# Shaping a minibinder for a cyanobacterial acetyltransferase

The target is a GNAT family N-acetyltransferase from Cyanophyceae.

Target sequence: MLIRNYQVSDAKAVIDVYKNAIMEIASEAYDRKQVEIWSSYPKDIDQFTKRLRMGITLVAVDGNNIAAFGQLHPANHIDLLFTAKDYYRQGYATAIYQQLEDEALRQGVNCLYTEASRISKYFFLKQGFTIIEPETVLLRGVGFERFRMEKVI

Starting binder: SVDEKIDKLTKQELKQVLKDLRRRYGPAGVDVTDEEIESMTKEELANELKKAVRNNPDILIYTQFWIELLL

Nothing here was measured: the structures and the effects on binding are all computational predictions.

## The binder's C-terminal helix and its neighbors

What happens when the binder takes the swap Leu70Ala? Predicted binding is stronger, and this candidate becomes the incumbent. Leu70, near the end of helix 5, had no lasting contact, whereas alanine grazes the target's Leu139 and Arg140. The binder shifts: its Arg24 gains a salt bridge to the target's Glu115, its Phe65 meets Tyr41, and its Asp58 replaces Tyr62 in packing against His73. The smaller side chain may let the helix settle more favorably.

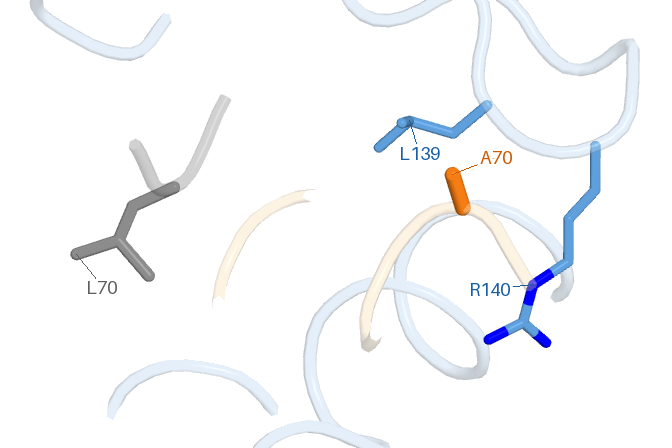
Leu70Ala near the target's Leu139 and Arg140, with the old binder laid onto the new pose; old side chains are gray, new ones orange and target residues blue. Throughout, dashed lines are the polar contacts of just the one model drawn; the description keeps to bonds found in a majority of the models.

How does Gln16Met + Tyr25Lys + Gln64Ala + Ala70Asp compare? It scores far below the incumbent, and no reliable bound arrangement emerges. On helix 2, Gln16 lay against the target's Val137, while Tyr25 hydrogen-bonded to His73 and rested on it and Pro74. Lysine lacks that flat ring, a plausible loss, though any of the swaps could contribute.

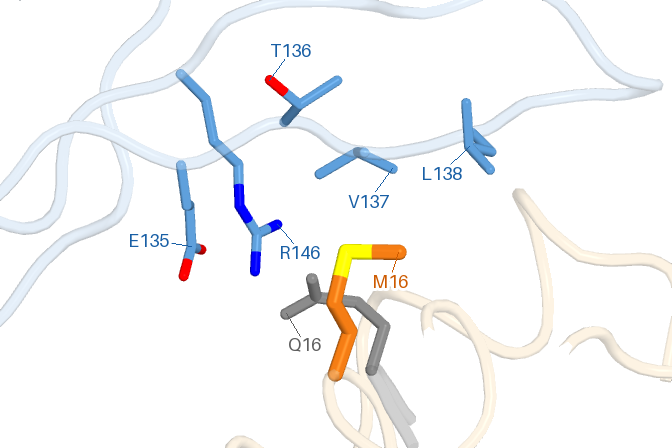
Gln16Met beside the target's Val137 and neighboring residues.

What about Glu68Thr + Ala70Asp? Predicted affinity falls sharply. The binder's Glu68 lay along the target's loop from Tyr41 to Asp44, hydrogen-bonding to the backbone of Lys43 and Asp44. In a shifted pose, threonine only brushes the target's Leu139, and Asp70 finds no steady partner. Losing glutamate's reach probably matters, but the swaps are not separated.

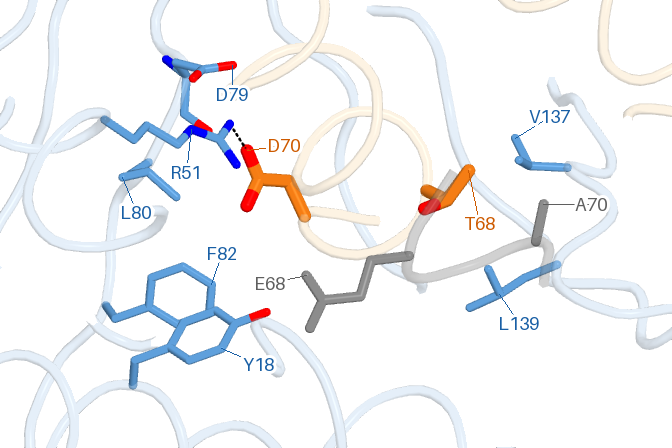
Glu68Thr + Ala70Asp, with the old binder laid onto the new pose and target residues including Arg51, Val137 and Leu139.

## Helix 2 and the aromatic contacts of helix 5

Does Arg24Ala + Phe65Trp + Trp66Tyr + Ala70Asp change the picture? It is expected to hurt badly, and the binder cannot be placed with confidence. Arg24 formed salt bridges with the target's Asp79 and Glu115 and a hydrogen bond with His77, all beyond alanine's side chain. The aromatic swaps also resize the rings that sat against the target's Tyr41 and Arg51 (Phe65) and its Val137 and Leu139 (Trp66).

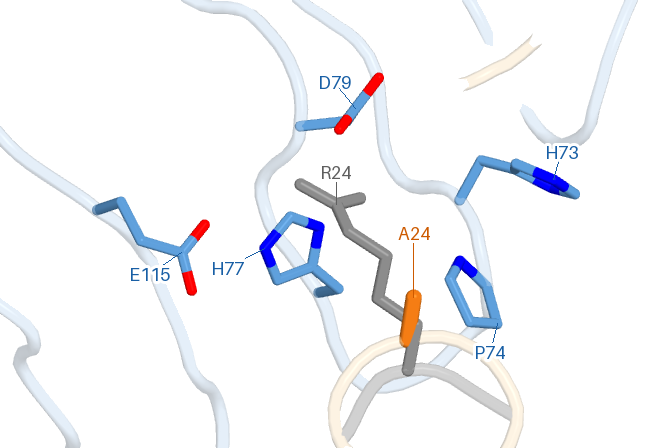
Arg24Ala with the target's His73, Pro74, His77, Asp79 and Glu115.

How does Tyr25Phe + Phe65Leu + Glu68Asp + Ala70Thr fare? Predicted binding is much weaker, with no dependable pose. These swaps look mild, yet phenylalanine lacks the hydroxyl that can bond to the target's His73, leucine offers Tyr41 no ring, and aspartate has less reach toward the Lys43 backbone. Small losses may add up.

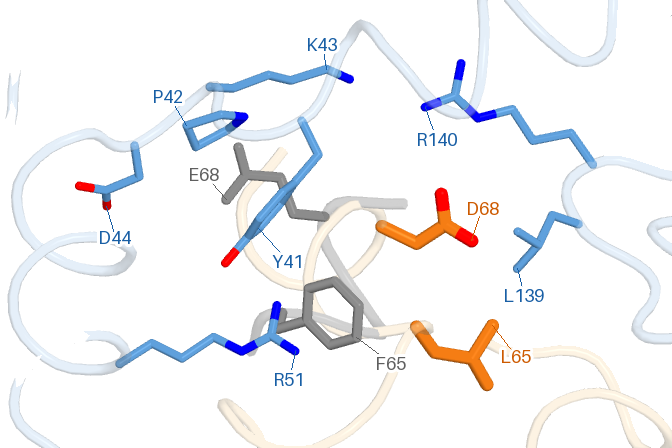
Glu68Asp + Phe65Leu, laid onto the earlier pose, near the target's Tyr41 to Asp44 and Arg51.

And Glu13Arg + Arg24Leu + Ile61Ala + Leu69Ile? This candidate lands far below the incumbent in the predictions, its position uncertain. Glu13 hydrogen-bonded to the backbone of the target's Arg140, so arginine here could bring like charges together. Leu24 cannot form salt bridges, and Ala61 has less surface for the target's Lys50, Arg51 and Met54. No single culprit can be identified.

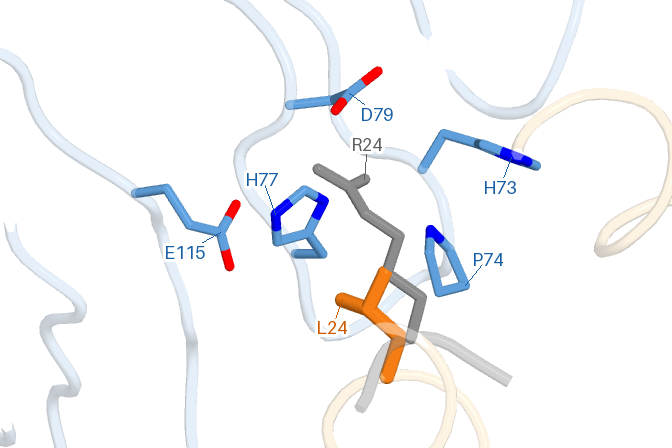
Arg24Leu near the target's His77, Asp79 and Glu115.

What follows from Arg23Tyr + Arg24Gln + Tyr25Pro + Glu68Met? Predicted affinity drops steeply, and no trustworthy complex forms. The binder loses the charges that paired Arg23 with the target's Glu135 and Arg24 with Asp79 and Glu115. Proline may also distort helix 2, while methionine cannot reproduce glutamate's side-chain hydrogen bonds.

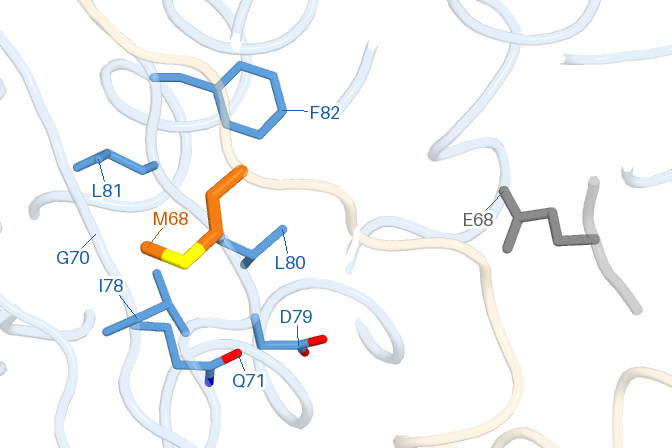
Glu68Met, laid onto the earlier pose, with target residues including Ile78, Asp79 and Leu80.

## Around the target's Tyr41 and Leu139

What does Trp66Met + Leu69Gly do? The pair is expected to hurt considerably. Trp66 covered the target's Val137 and Leu139, but methionine keeps no stable contact. Leu69 nestled against the target's Trp38, Tyr41 and Leu139, with a backbone hydrogen bond to Arg140; glycine only skims this area. Lost hydrophobic burial is the likely cost, despite new contacts elsewhere.

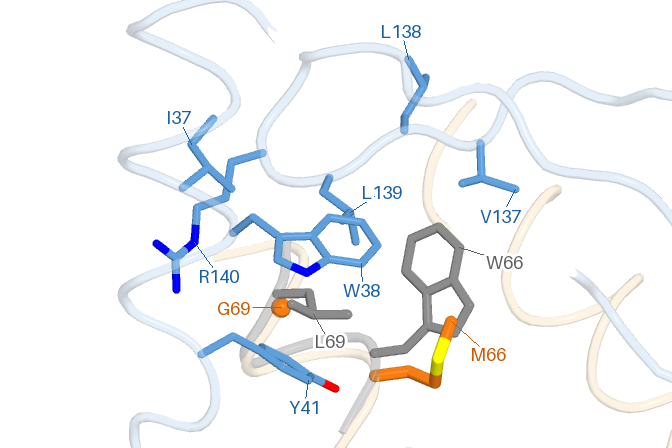
Leu69Gly + Trp66Met near the target's Trp38, Tyr41, Val137 and Leu139.

Where does Gln16Leu + Asp20Val + Asp58Glu + Leu69Tyr land? It scores well below the incumbent. Leu16 leaves the target's Val137, and Val20 gives up the salt bridge to Arg146. Glu58 preserves aspartate's packing against the target's Met54 and His73, but Tyr69 retains only Tyr41. Together with the previous candidate, this suggests that position 69 needs a particular shape, though neither isolates it.

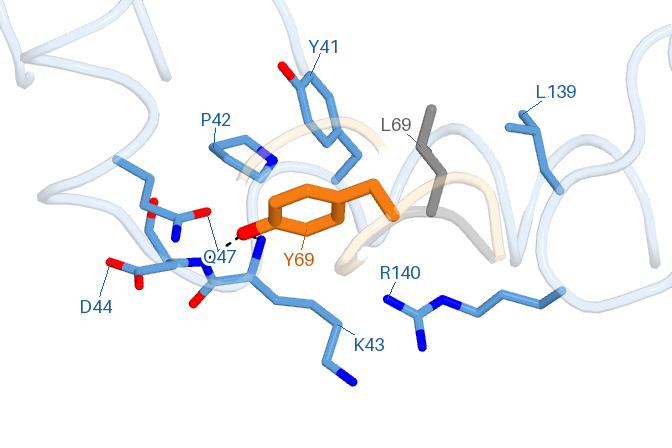
Leu69Tyr near the target's Tyr41, Leu139 and Arg140.

How about Tyr25His + Glu68Leu + Leu69Ile + Ala70Val? Predicted binding is far weaker, and the placement is unreliable. Histidine shortens the side chain facing the target's His73, and leucine cannot accept hydrogen bonds from the Lys43 and Asp44 backbone. Isoleucine and valine branch close to the main chain, which might also unsettle the end of helix 5.

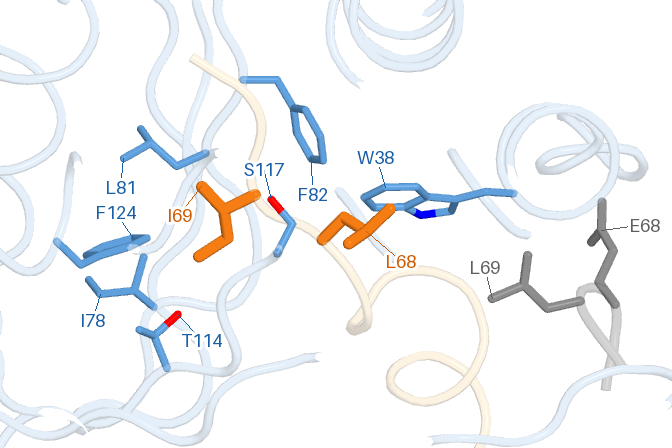
Glu68Leu + Leu69Ile, laid onto the earlier pose, with target residues including Trp38, Leu81 and Phe82.

## The edge near the target's Gln47

What comes of Asp3Phe + Pro27Lys + Gln64His + Ala70Leu? Predicted affinity falls. Binder positions 3 and 27 make no steady contact before or after. The pose moves: where Gln64 brushed the target's Gln47, histidine brushes Leu139 and Arg146, and the restored Leu70 grazes Ile119. The binder's Asp58 and Phe65 lose their hold on the target's His73 and Arg51, respectively. This fits the earlier preference for alanine at 70, without proving the cause.

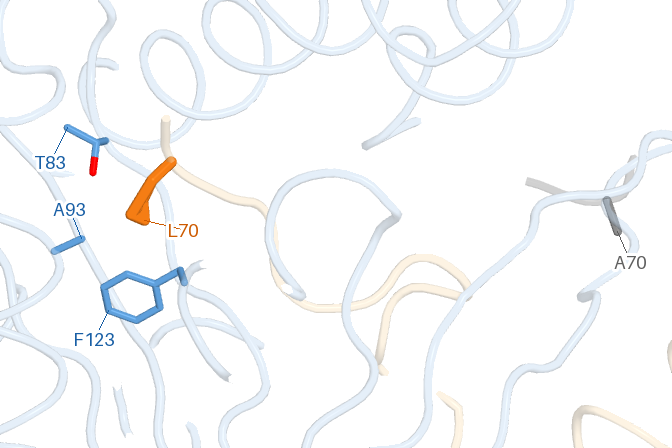
Ala70Leu, with the old binder laid onto the new pose, and the target's Thr83, Ala93 and Phe123.

What if the swaps are just Pro27Lys + Gln64His? They are expected to hurt greatly. His64 only just reaches the target's Tyr41, and the binder's Arg24 loses its bonds to the target's His77 and Glu115 while approaching the like-charged Arg51. Lys27 makes no steady contact, so any effect of removing this loop proline is presumably indirect.

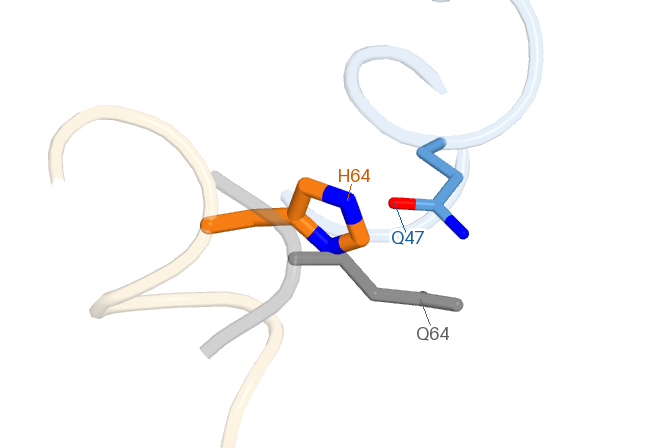
Gln64His with the target's Gln47.

And with Ile59Ala + Gln64His? The candidate scores above the incumbent and takes its place. Binder position 59 stays off the interface, but His64 now rests firmly against the target's Gln47. The binder's Asp58 gains a hydrogen bond to His73, and its Glu68 trades the target's Pro42 for Asp44, despite their matching charges. Histidine's value seems to depend on its companions, since it also appeared in the preceding two candidates.

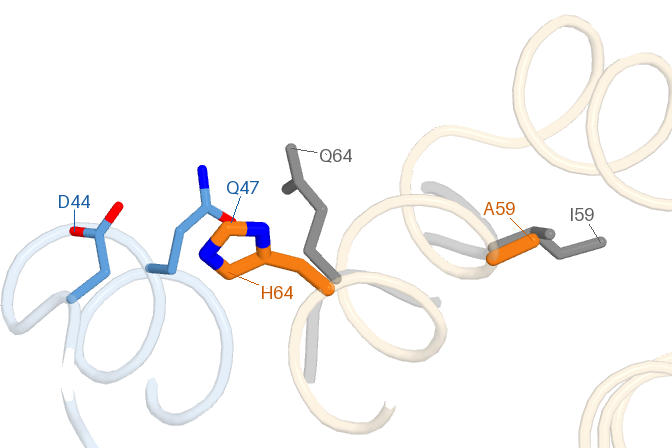
Gln64His + Ile59Ala with the target's Asp44 and Gln47.

## The face toward the target's Arg51, and the binder's other surfaces

What is the effect of Glu13Asp + Phe65Ser? Predicted binding becomes much weaker. The shorter Asp13 loses the hydrogen bond to the target's Arg140 backbone and merely grazes Leu138. Serine gives up phenylalanine's packing on the target's Tyr41 and scarcely reaches Arg51. Both side chains are probably too small for their jobs.

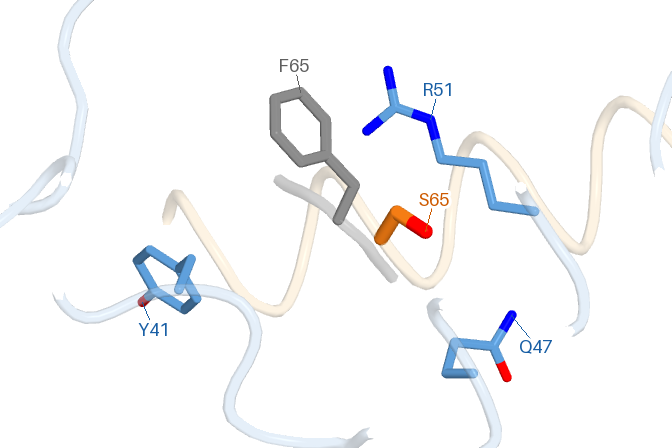
Phe65Ser with the target's Tyr41, Gln47 and Arg51.

How does Arg23Glu + Asp58Ala + Ile61Glu + Glu68Arg turn out? Predicted affinity plunges, leaving no credible pose. Glu23 would face the target's negative Glu135, Ala58 cannot keep the bond to His73, and Glu61 puts charge where isoleucine packed against Met54. Arg68 might seem suited to the target's Asp44, but its side chain cannot accept the backbone hydrogen bonds that glutamate did.

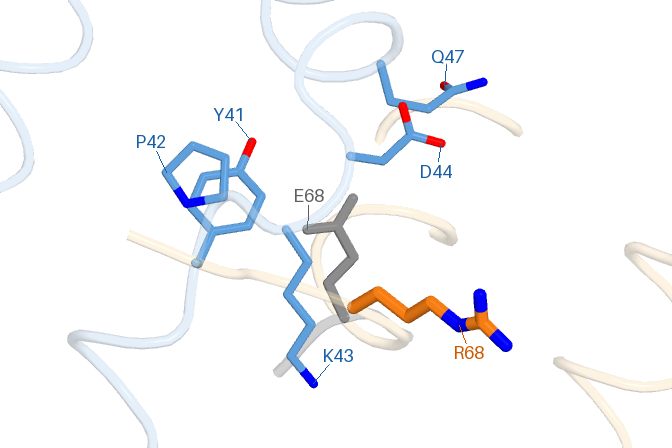
Glu68Arg, laid onto the earlier pose, beside the target's Tyr41 to Asp44 and Gln47.

What does Asp34Val + Thr41Ser + Pro57Lys + Ile67Leu bring? It is expected to help, and all its swaps are kept. None of these binder positions touches the target steadily, before or after, so contacts do not explain the gain. Lysine and leucine favor helices more than proline and isoleucine do, which could steady helix 5.

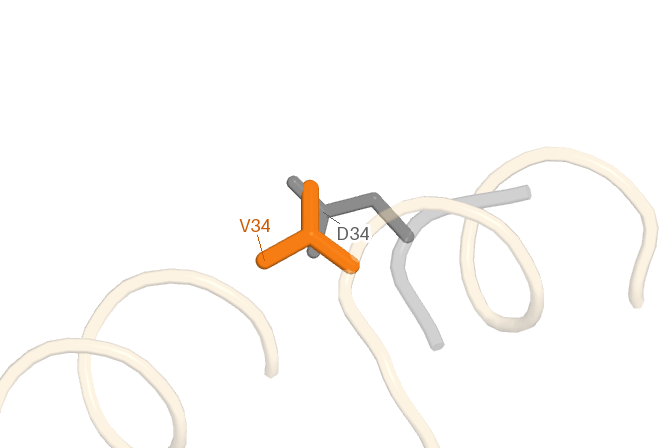
Asp34Val, with no target residue close enough to be drawn.

## The interface as a whole

The best design combines Asp34Val + Thr41Ser + Pro57Lys + Ile59Ala + Gln64His + Ile67Leu + Leu70Ala. Its predicted binding is far stronger than the starting binder's, and its interface is modelled with confidence.

Final binder: SVDEKIDKLTKQELKQVLKDLRRRYGPAGVDVTVEEIESMSKEELANELKKAVRNNKDALIYTHFWLELAL

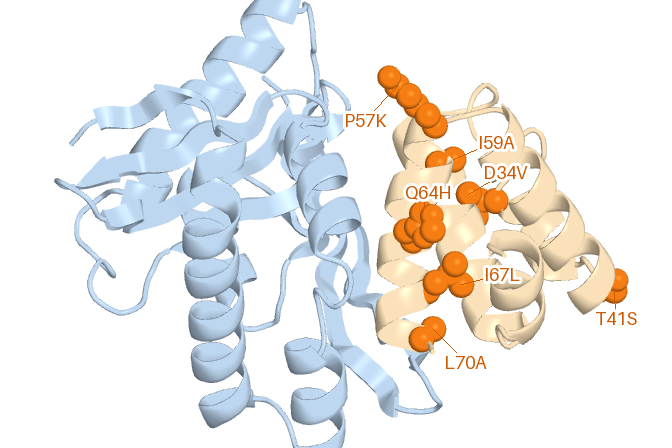
The final complex, with the target pale blue, the binder pale orange and side chains that differ from the start as orange spheres.

On helix 2, the predictions favor long, positive Arg23 and Arg24, the first for the target's Glu133 and Glu135, the second for Asp79 and Glu115. They also retain Tyr25's ring and hydroxyl at the target's His73, Asp20's negative charge at Arg146, and Glu13's reach to the Arg140 backbone.

On helix 5, they favor hydrophobic Ile61, Phe65, Trp66 and Leu69, which together cover the target's Met54, Arg51, Tyr41, Val137 and Leu139. The binder's Asp58 and Glu68 supply hydrogen bonds to the target's His73 and its Lys43 and Asp44 backbone. His64 can suit the target's Gln47, and small Ala70 has the only support from a lone swap.

The predictions argue against removing helix 2's charges, shrinking the hydrophobic side chains, replacing Glu68 or enlarging position 70. Most of that evidence comes from combined swaps, so it supports the overall pattern more firmly than any single residue.